Side-chain replacements in a nanobody against a DUF6894 protein

The target was a DUF6894 domain-containing protein from Methylobacteriaceae, possibly a single domain of it. Its site combined a loop with a helical surface, both mixing acidic and hydrophobic side chains.

Target sequence: MPRFYFDVHDGVDICDEVGRELPDRAAVREEALGVAIKLLAAEAAEAKEMTLILTVRDQSGATPLKIRLVSQIEEG

Starting binder, a 115-residue nanobody: QLQLVESGGGLVQAGGSMRLSCAASRNIYDATVGWHRQAPGKQRELVAKIYGDSTDEADSVKGRFTISRDNTKNTVYLQMNSLKVEDTAVYYCAALELQGAEWYWGQGTQVTVSS

Here is the predicted structure of the unmutated complex.
């Protein structure tokens, strides 16, 4: 089963050195989006604006998927 | 279960320096560790965070505060220089582990900057 690595940038560079085995691209997309959403939810309460970029990297070093999430809070 | 214990807070004169420590009950190299602060009547704000060797300090403290770590002691530090009265707050250490996306908070340490 192929192994994929989820690198994250949210102000700091988080390099995934463990990875996870996922059977296909649909599973990769689902897992990557879930991870990115959880991280943004945890961090967004402490900032008025943040950008979280999750980059999926495969064993060859290619990056078949990139997810960009943005949280922005405007107060009147 | 992860426990975080802050230390090093206290009273300091404006223009002075202070170093806060956050001791973790286990290895936290694979977690994002941040220092947050809450002044009376204000919302809590992130001041600095570190993951591995990557650091980010908030614009309000950039150039004055530096986050660092000593992995042999499972400890993260906040070096605060050129302190101002507006830096007076309770400072909290917090850690976010990627897998669980769960925050672990310390109890906080008071920093009071007098003029």
């Amino acid at each position: 089963m192929p192994r994929f690595y989820f690198d994250v940038h949210d102000g700091v560079d988080i390099c995934d050195e463990v990875g996870r085995e996922l059977p296909d691209r649909a599973a990769v997309r689902e897992e990557a989006l879930g991870v990115a959403i959880k991280l943004l939810a945890a961090e967004a309460a402490e900032a008025k604006e943040m950008t979280l970029i999750l980059t999926v990297r495969d064993q060859s070093g290619a990056t078949p998927l990139k997810i960009r999430l943005v949280s922005q809070i405007e107060e009147g | 279960q992860l426990q975080l214990v802050e230390s090093g807070g206290g009273l300091v004169q404006a223009g002075g320096s202070m170093r806060l420590s956050c001791a973790a009950s286990r290895n936290i190299y694979d977690a994002t560790v941040g220092w947050h602060r809450q002044a009376p009547g204000k919302q809590r704000e992130l001041v600095a965070k570190i993951y591995g060797d990557s650091t980010d300090e908030a614009d309000s403290v950039k150039g004055r505060f530096t986050i660092s770590r000593d992995n042999t002691k499972n400890t993260v530090y906040l070096q605060m220089n050129s302190l101002k009265v507006e830096d007076t707050a309770v400072y909290y250490c917090a850690a976010l582990e990627l897998q669980g996306a769960e925050w672990y908070w310390g109890q906080g340490t008071q920093v009071t900057v007098s003029s």

Numbering runs sequentially along each chain, without an antibody scheme. Nothing was measured experimentally: all structures and binding effects were computational predictions.

The target loop ran from Asp10 to Cys15 and faced the binder's CDR2. On the helical surface, target Lys38, Leu39, Ala42 and Glu43 met CDR3, while target Glu46 met the framework. Each mutant of the binder was built from, and compared with, the best design so far, called the baseline.

The first mutant was S54N+D56L. Binder Ser54 had packed against target Val12 and Asp13 and hydrogen-bonded to the Asp13 backbone, while binder Asp56 had rested on target Gly11. The pair was flagged as making little difference to predicted affinity. Asn54 kept only the Val12 contact and Leu56 merely grazed the loop, but binder Tyr51 gained contacts, including a hydrogen bond to the target Cys15 backbone, which may have offset the losses. Neither replacement was kept.

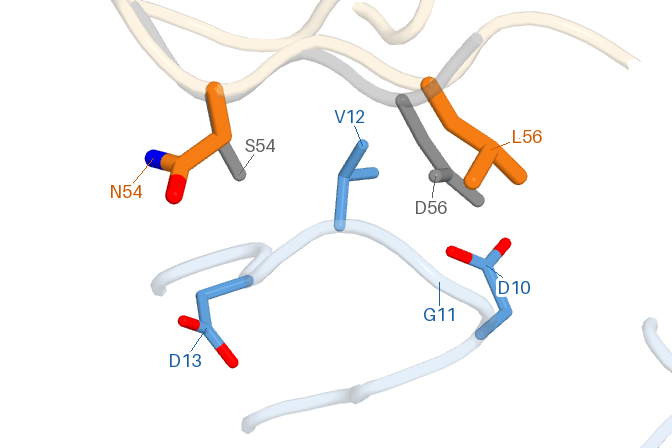
S54N+D56L beside target Asp10 to Asp13, with old side chains gray, new ones orange and target residues blue. Each close-up shows one of several predicted models, with close polar atoms joined by dashes; the description keeps to bonds found in a majority of the models.

K49T+S54Y changed Ser54 along with binder Lys49, which had formed salt bridges with target Asp10 and Glu43 and a hydrogen bond to the Asp10 backbone. The prediction was a far worse binder, with no reliable bound structure. Threonine is short and uncharged, so it presumably could not bridge the two acids, though the bulky tyrosine may also have contributed.

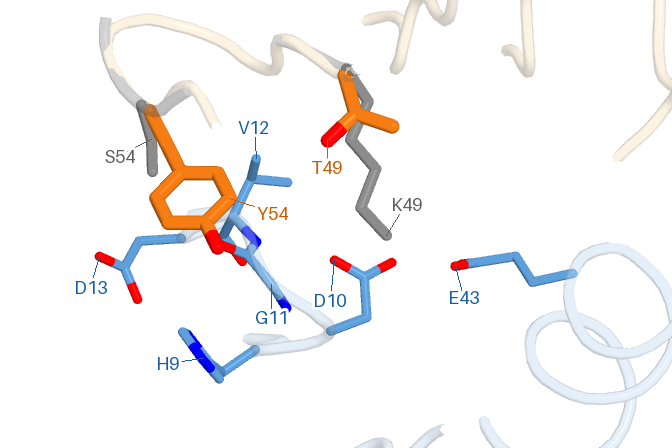
K49T+S54Y overlaid on the baseline pose, near target Asp10, Val12, Asp13 and Glu43.

I50L+S54N paired asparagine at 54 with a replacement of binder Ile50, which had only brushed target Val12. Judged against the baseline, modelled binding was greatly diminished, and the nanobody could not be placed with confidence. Leucine branches differently and might have shifted CDR2, but its effect was not isolated.

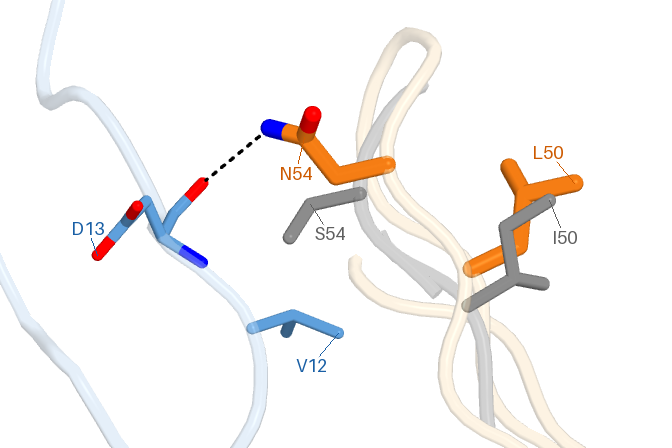
I50L+S54N beside target Val12 and Asp13.

D56Y alone replaced the binder aspartate lying on target Gly11. Given this replacement, the nanobody was expected to bind better, and it became the baseline. Tyr56 still lay on Gly11, and binder Ala101 gained contact with target Leu39. Glycine leaves its backbone exposed, so a flat ring probably covered it well. Removing a negative charge near an acidic loop may also have helped.

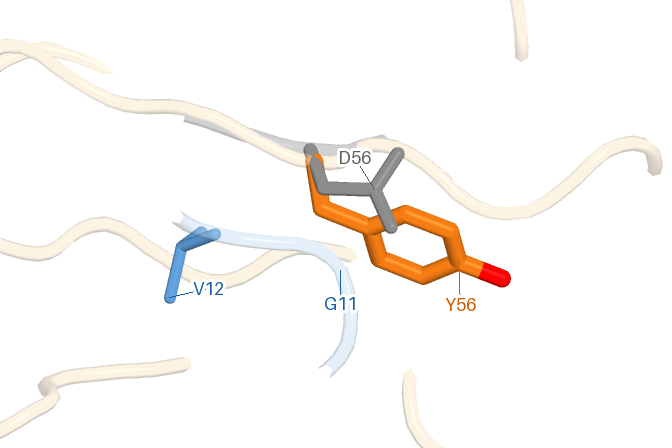
D56Y beside target Gly11 and Val12.

K49Y+S54Y put rings in place of the serine bonded to target Asp13 and the lysine bridging target Asp10 and Glu43, which now also touched target Val12. This mutant was flagged for a large predicted loss of affinity. No dependable pose emerged, leaving lost charge and crowding both plausible.

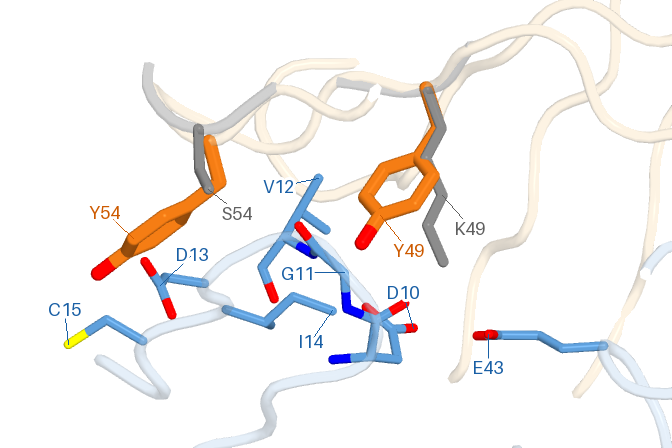
K49Y+S54Y overlaid on the baseline pose, near target Asp10 to Cys15 and Glu43.

Y51W enlarged binder Tyr51, which had packed against target Val12 and Ile14. It came out as a much poorer binder in the prediction, with no trustworthy placement. Being aromatic was evidently not enough, and the wider indole may not have fitted against these two hydrophobic side chains.

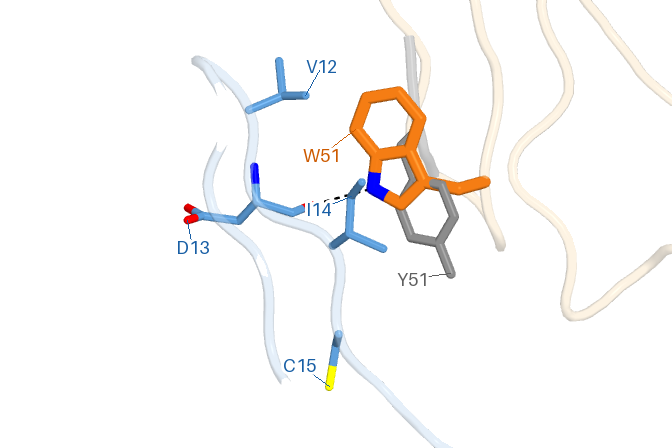
Y51W beside target Val12 to Cys15.

S54G removed the small binder side chain that had touched target Val12 and bonded to the Asp13 backbone. Relative to the baseline, predicted binding was diminished. Gly54 scarcely reached Val12, and the hydrogen bond was gone. A new bond from binder Gln99 to target Arg20 apparently did not compensate, and glycine may also have loosened CDR2.

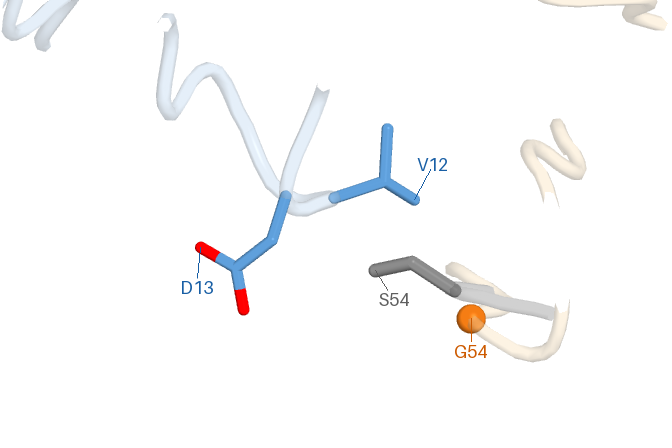
S54G beside target Val12 and Asp13.

Y56N exchanged the binder ring on target Gly11 for a small, neutral amide. With it, the nanobody was expected to bind less well. Asn56 still touched Gly11, while binder His36 lost its packing against target Glu46. This suggested that tyrosine offered something beyond the absence of charge, most likely its broad surface.

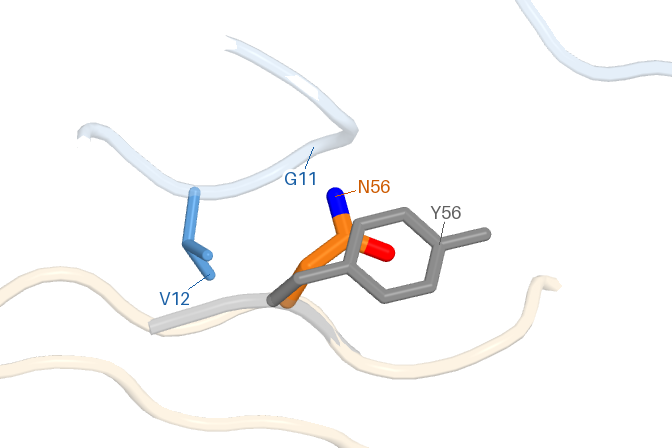
Y56N beside target Gly11 and Val12.

K49Q+A101L altered the lysine between target Asp10 and Glu43, plus binder Ala101, which had sat against target Lys38 and Leu39. The calculation flagged a severe loss of affinity and gave no convincing complex. Glutamine can form hydrogen bonds but not salt bridges, a likely cost, although leucine could also have crowded the helix.

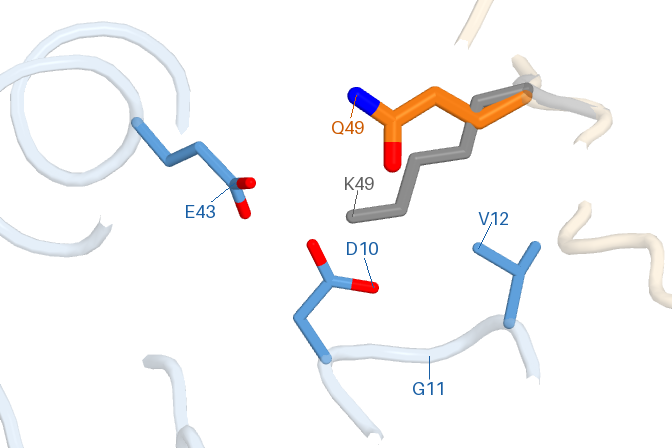
K49Q overlaid on the baseline pose, near target Asp10, Gly11, Val12 and Glu43.

S54Y was then made alone, replacing the serine nestled against target Val12 and Asp13. The result was a far worse predicted binder without a settled pose, probably because the ring lacked room. The earlier pairs containing S54Y therefore could not be read as clean tests of binder Lys49.

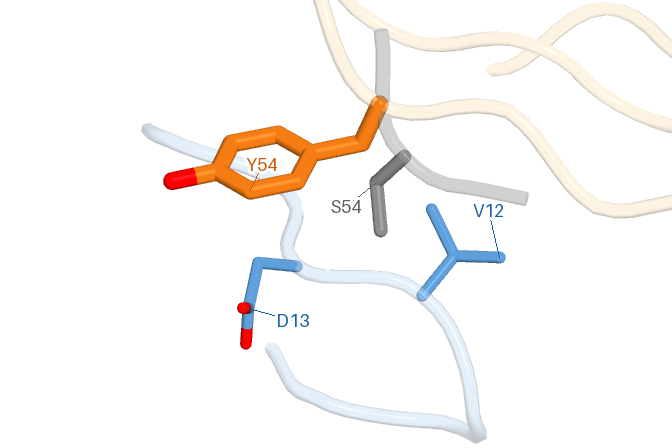
S54Y beside target Val12 and Asp13.

Y51V shortened the binder side chain spanning target Val12 and Ile14. Compared with the baseline, computed binding fell sharply, and no reliable arrangement was found. Valine is hydrophobic but probably lacked the reach. Together with Y51W, this pointed to a need for tyrosine's particular size and shape.

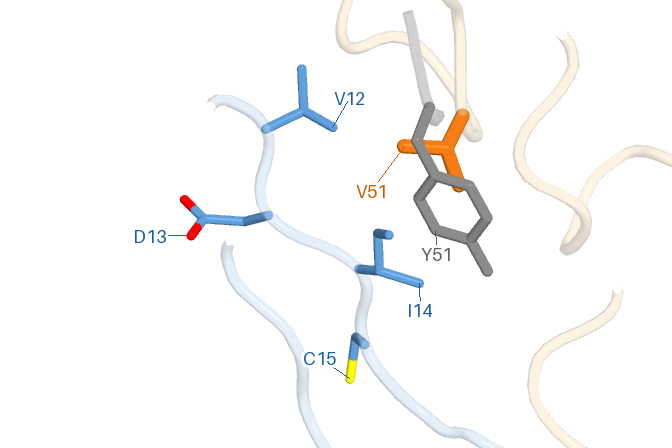
Y51V beside target Val12 to Cys15.

I50R+S54M put long side chains at binder Ile50, at the fringe of target Val12, and at Ser54, the partner of the target Asp13 backbone. So altered, the nanobody was expected to bind far worse, and its position was uncertain. Methionine lacks serine's hydroxyl, and arginine put charge in a hydrophobic position, so either could have been responsible.

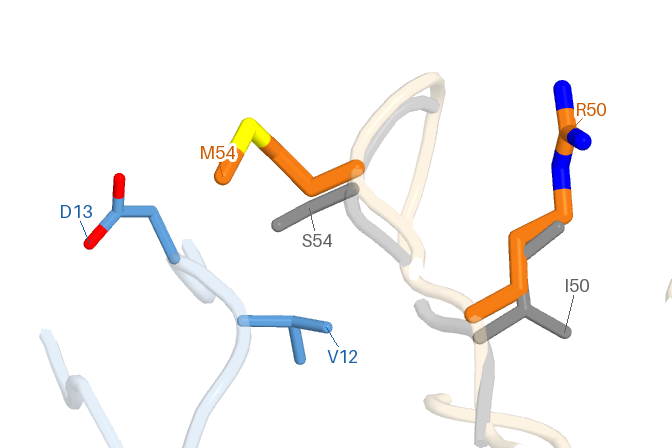
I50R+S54M beside target Val12 and Asp13.

A31D+T55E added two acids to the binder. Ala31 in CDR1 had made no consistent target contact, and Thr55 had only skimmed target Gly11 and Val12. The pair was flagged as a predicted affinity gain and became the baseline. Asp31 still made no steady contact and Glu55 remained peripheral, so the contacts did not explain the gain, and neither replacement could be credited alone.

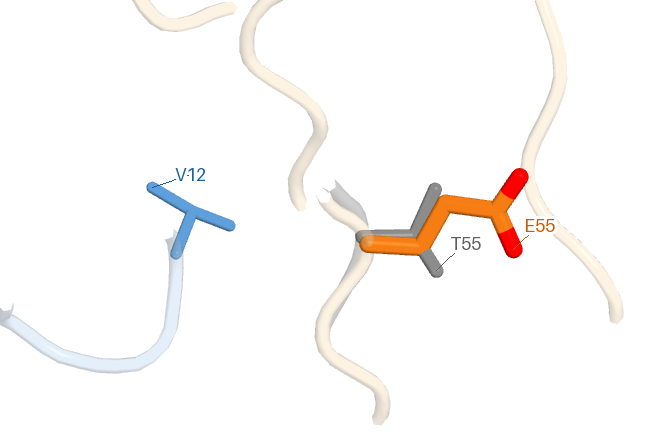
T55E beside target Val12.

K49R+Y56S changed the lysine paired with target Asp10 and Glu43 and the ring covering target Gly11. The prediction marked it as a much weaker binder, with no credible pose. Keeping a positive charge at 49 was not sufficient here. Arginine's larger head may have fitted poorly, but losing the ring probably carried its own cost.

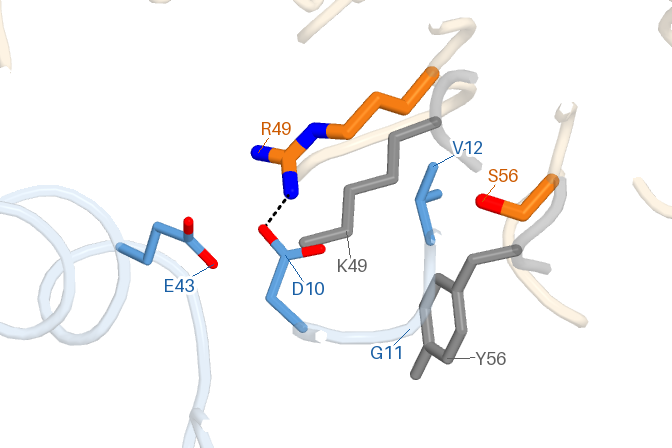
K49R+Y56S beside target Asp10, Gly11, Val12 and Glu43.

Y51M+S54V replaced two binder residues that had together held target Val12, Asp13 and Ile14. Set against the baseline, it showed greatly reduced computed binding and no well-defined complex. Flexible methionine may have been a poor substitute for a rigid ring, and valine's side chain could offer no hydrogen bond.

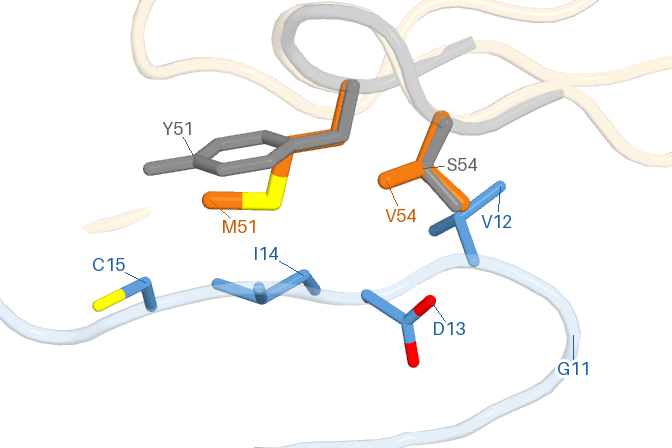
Y51M+S54V overlaid on the baseline pose, near target Gly11 to Cys15.

S54D put an acid where the binder serine had met target Val12 and Asp13. Carrying it, the nanobody was predicted to bind worse. Asp54 retained the Val12 contact and the backbone hydrogen bond, but sat close to the negative side chain of Asp13. Repulsion between like charges was the likely penalty.

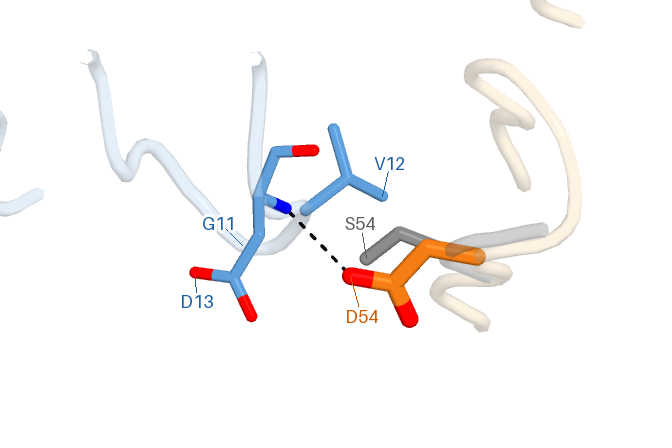
S54D beside target Gly11, Val12 and Asp13.

I28T+E55T changed binder Ile28, a CDR1 residue without lasting target contact, and restored threonine where Glu55 had grazed target Gly11 and Val12. It was flagged for higher predicted affinity and became the baseline. Contacts at both positions were unchanged and offered no explanation. Removing an acid near the acidic loop might have helped, but the two replacements were not separated.

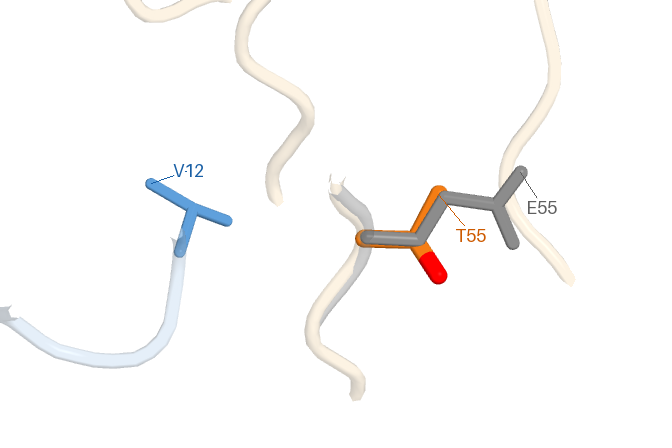
E55T beside target Val12.

L98K+G100A lay in the binder's CDR3. Leu98, initially against target Leu39, by now rested on target Ile14, and Gly100 lightly touched target Lys38. The computed verdict was a worse binder. Lys98 still met Ile14, and Ala100 hardly engaged Lys38. A charge on a hydrophobic patch, or the loss of glycine's backbone freedom, could have accounted for the decline.

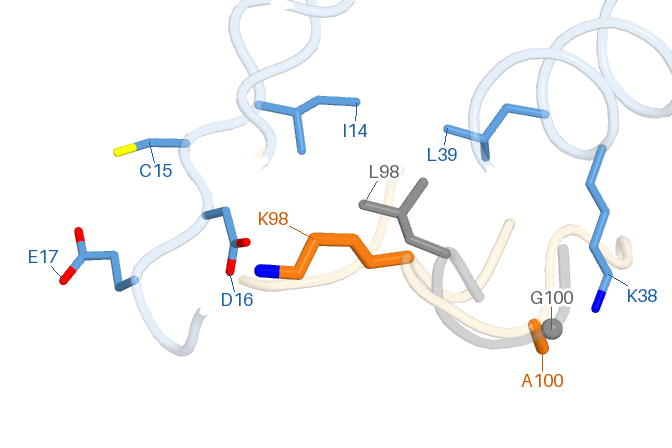
L98K+G100A beside target Ile14 to Glu17, Lys38 and Leu39.

S54T+L98I made conservative replacements of the serine on target Val12 and Asp13 and the leucine on target Ile14. Judged against the baseline, predicted binding was weaker. Yet Thr54 kept serine's contacts, Ile98 reached target Leu39 as well as Ile14, and the binder Gly100 backbone bonded to target Lys38. The contacts did not account for the loss, though branching close to the backbone may have introduced strain.

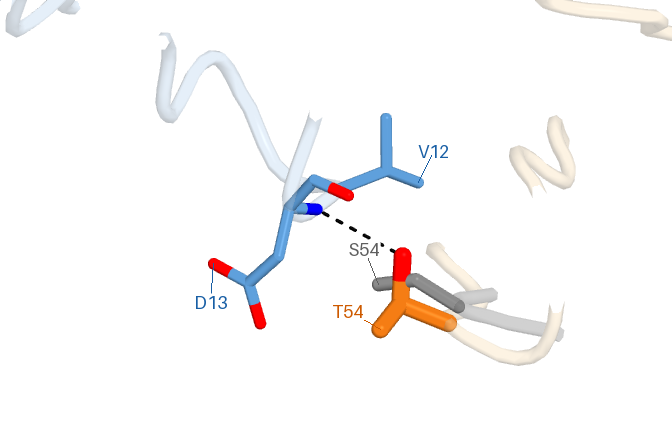
S54T beside target Val12 and Asp13.

The best design overall carried I28T+A31D+D56Y, with position 55 back at threonine. Its predicted binding was far better than that of the start, and its interface was modelled with confidence.

Final sequence: QLQLVESGGGLVQAGGSMRLSCAASRNTYDDTVGWHRQAPGKQRELVAKIYGDSTYEADSVKGRFTISRDNTKNTVYLQMNSLKVEDTAVYYCAALELQGAEWYWGQGTQVTVSS

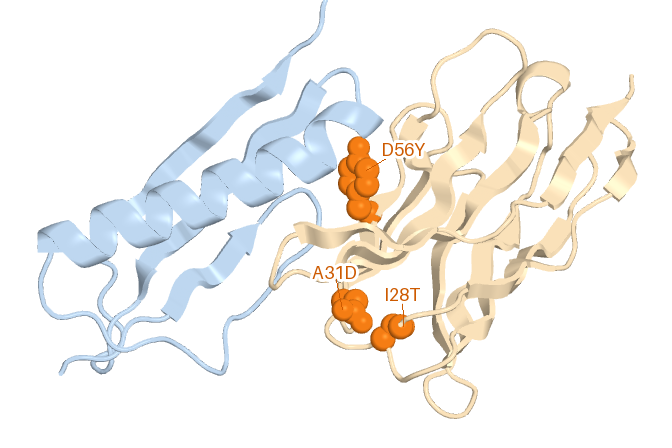
The final complex, with the target pale blue, the binder pale orange and side chains differing from the start as orange spheres.

The predictions favored a binder whose CDR2 fitted the target loop closely. That meant tyrosine at 51 across target Val12 and Ile14, a small neutral serine at 54 bonded to the target Asp13 backbone, and tyrosine at 56 over target Gly11. They also favored keeping binder Lys49 between target Asp10 and Glu43, although it was never replaced alone. Binder Thr28 and Asp31 arrived in favorable pairs but had no clear interface role.

On the helical side, the favored design held target Glu46 with binder His36, Arg44, Trp105 and the Leu46 backbone, target Ala42 with binder Trp103, and target Glu43 with binder Leu96, none of which was varied. Nearby, binder Leu98 on target Ile14 was preferred to the paired replacements tried there. The predictions argued against bulk, negative charge or glycine at 54, a larger or smaller side chain at 51, and giving up the ring at 56.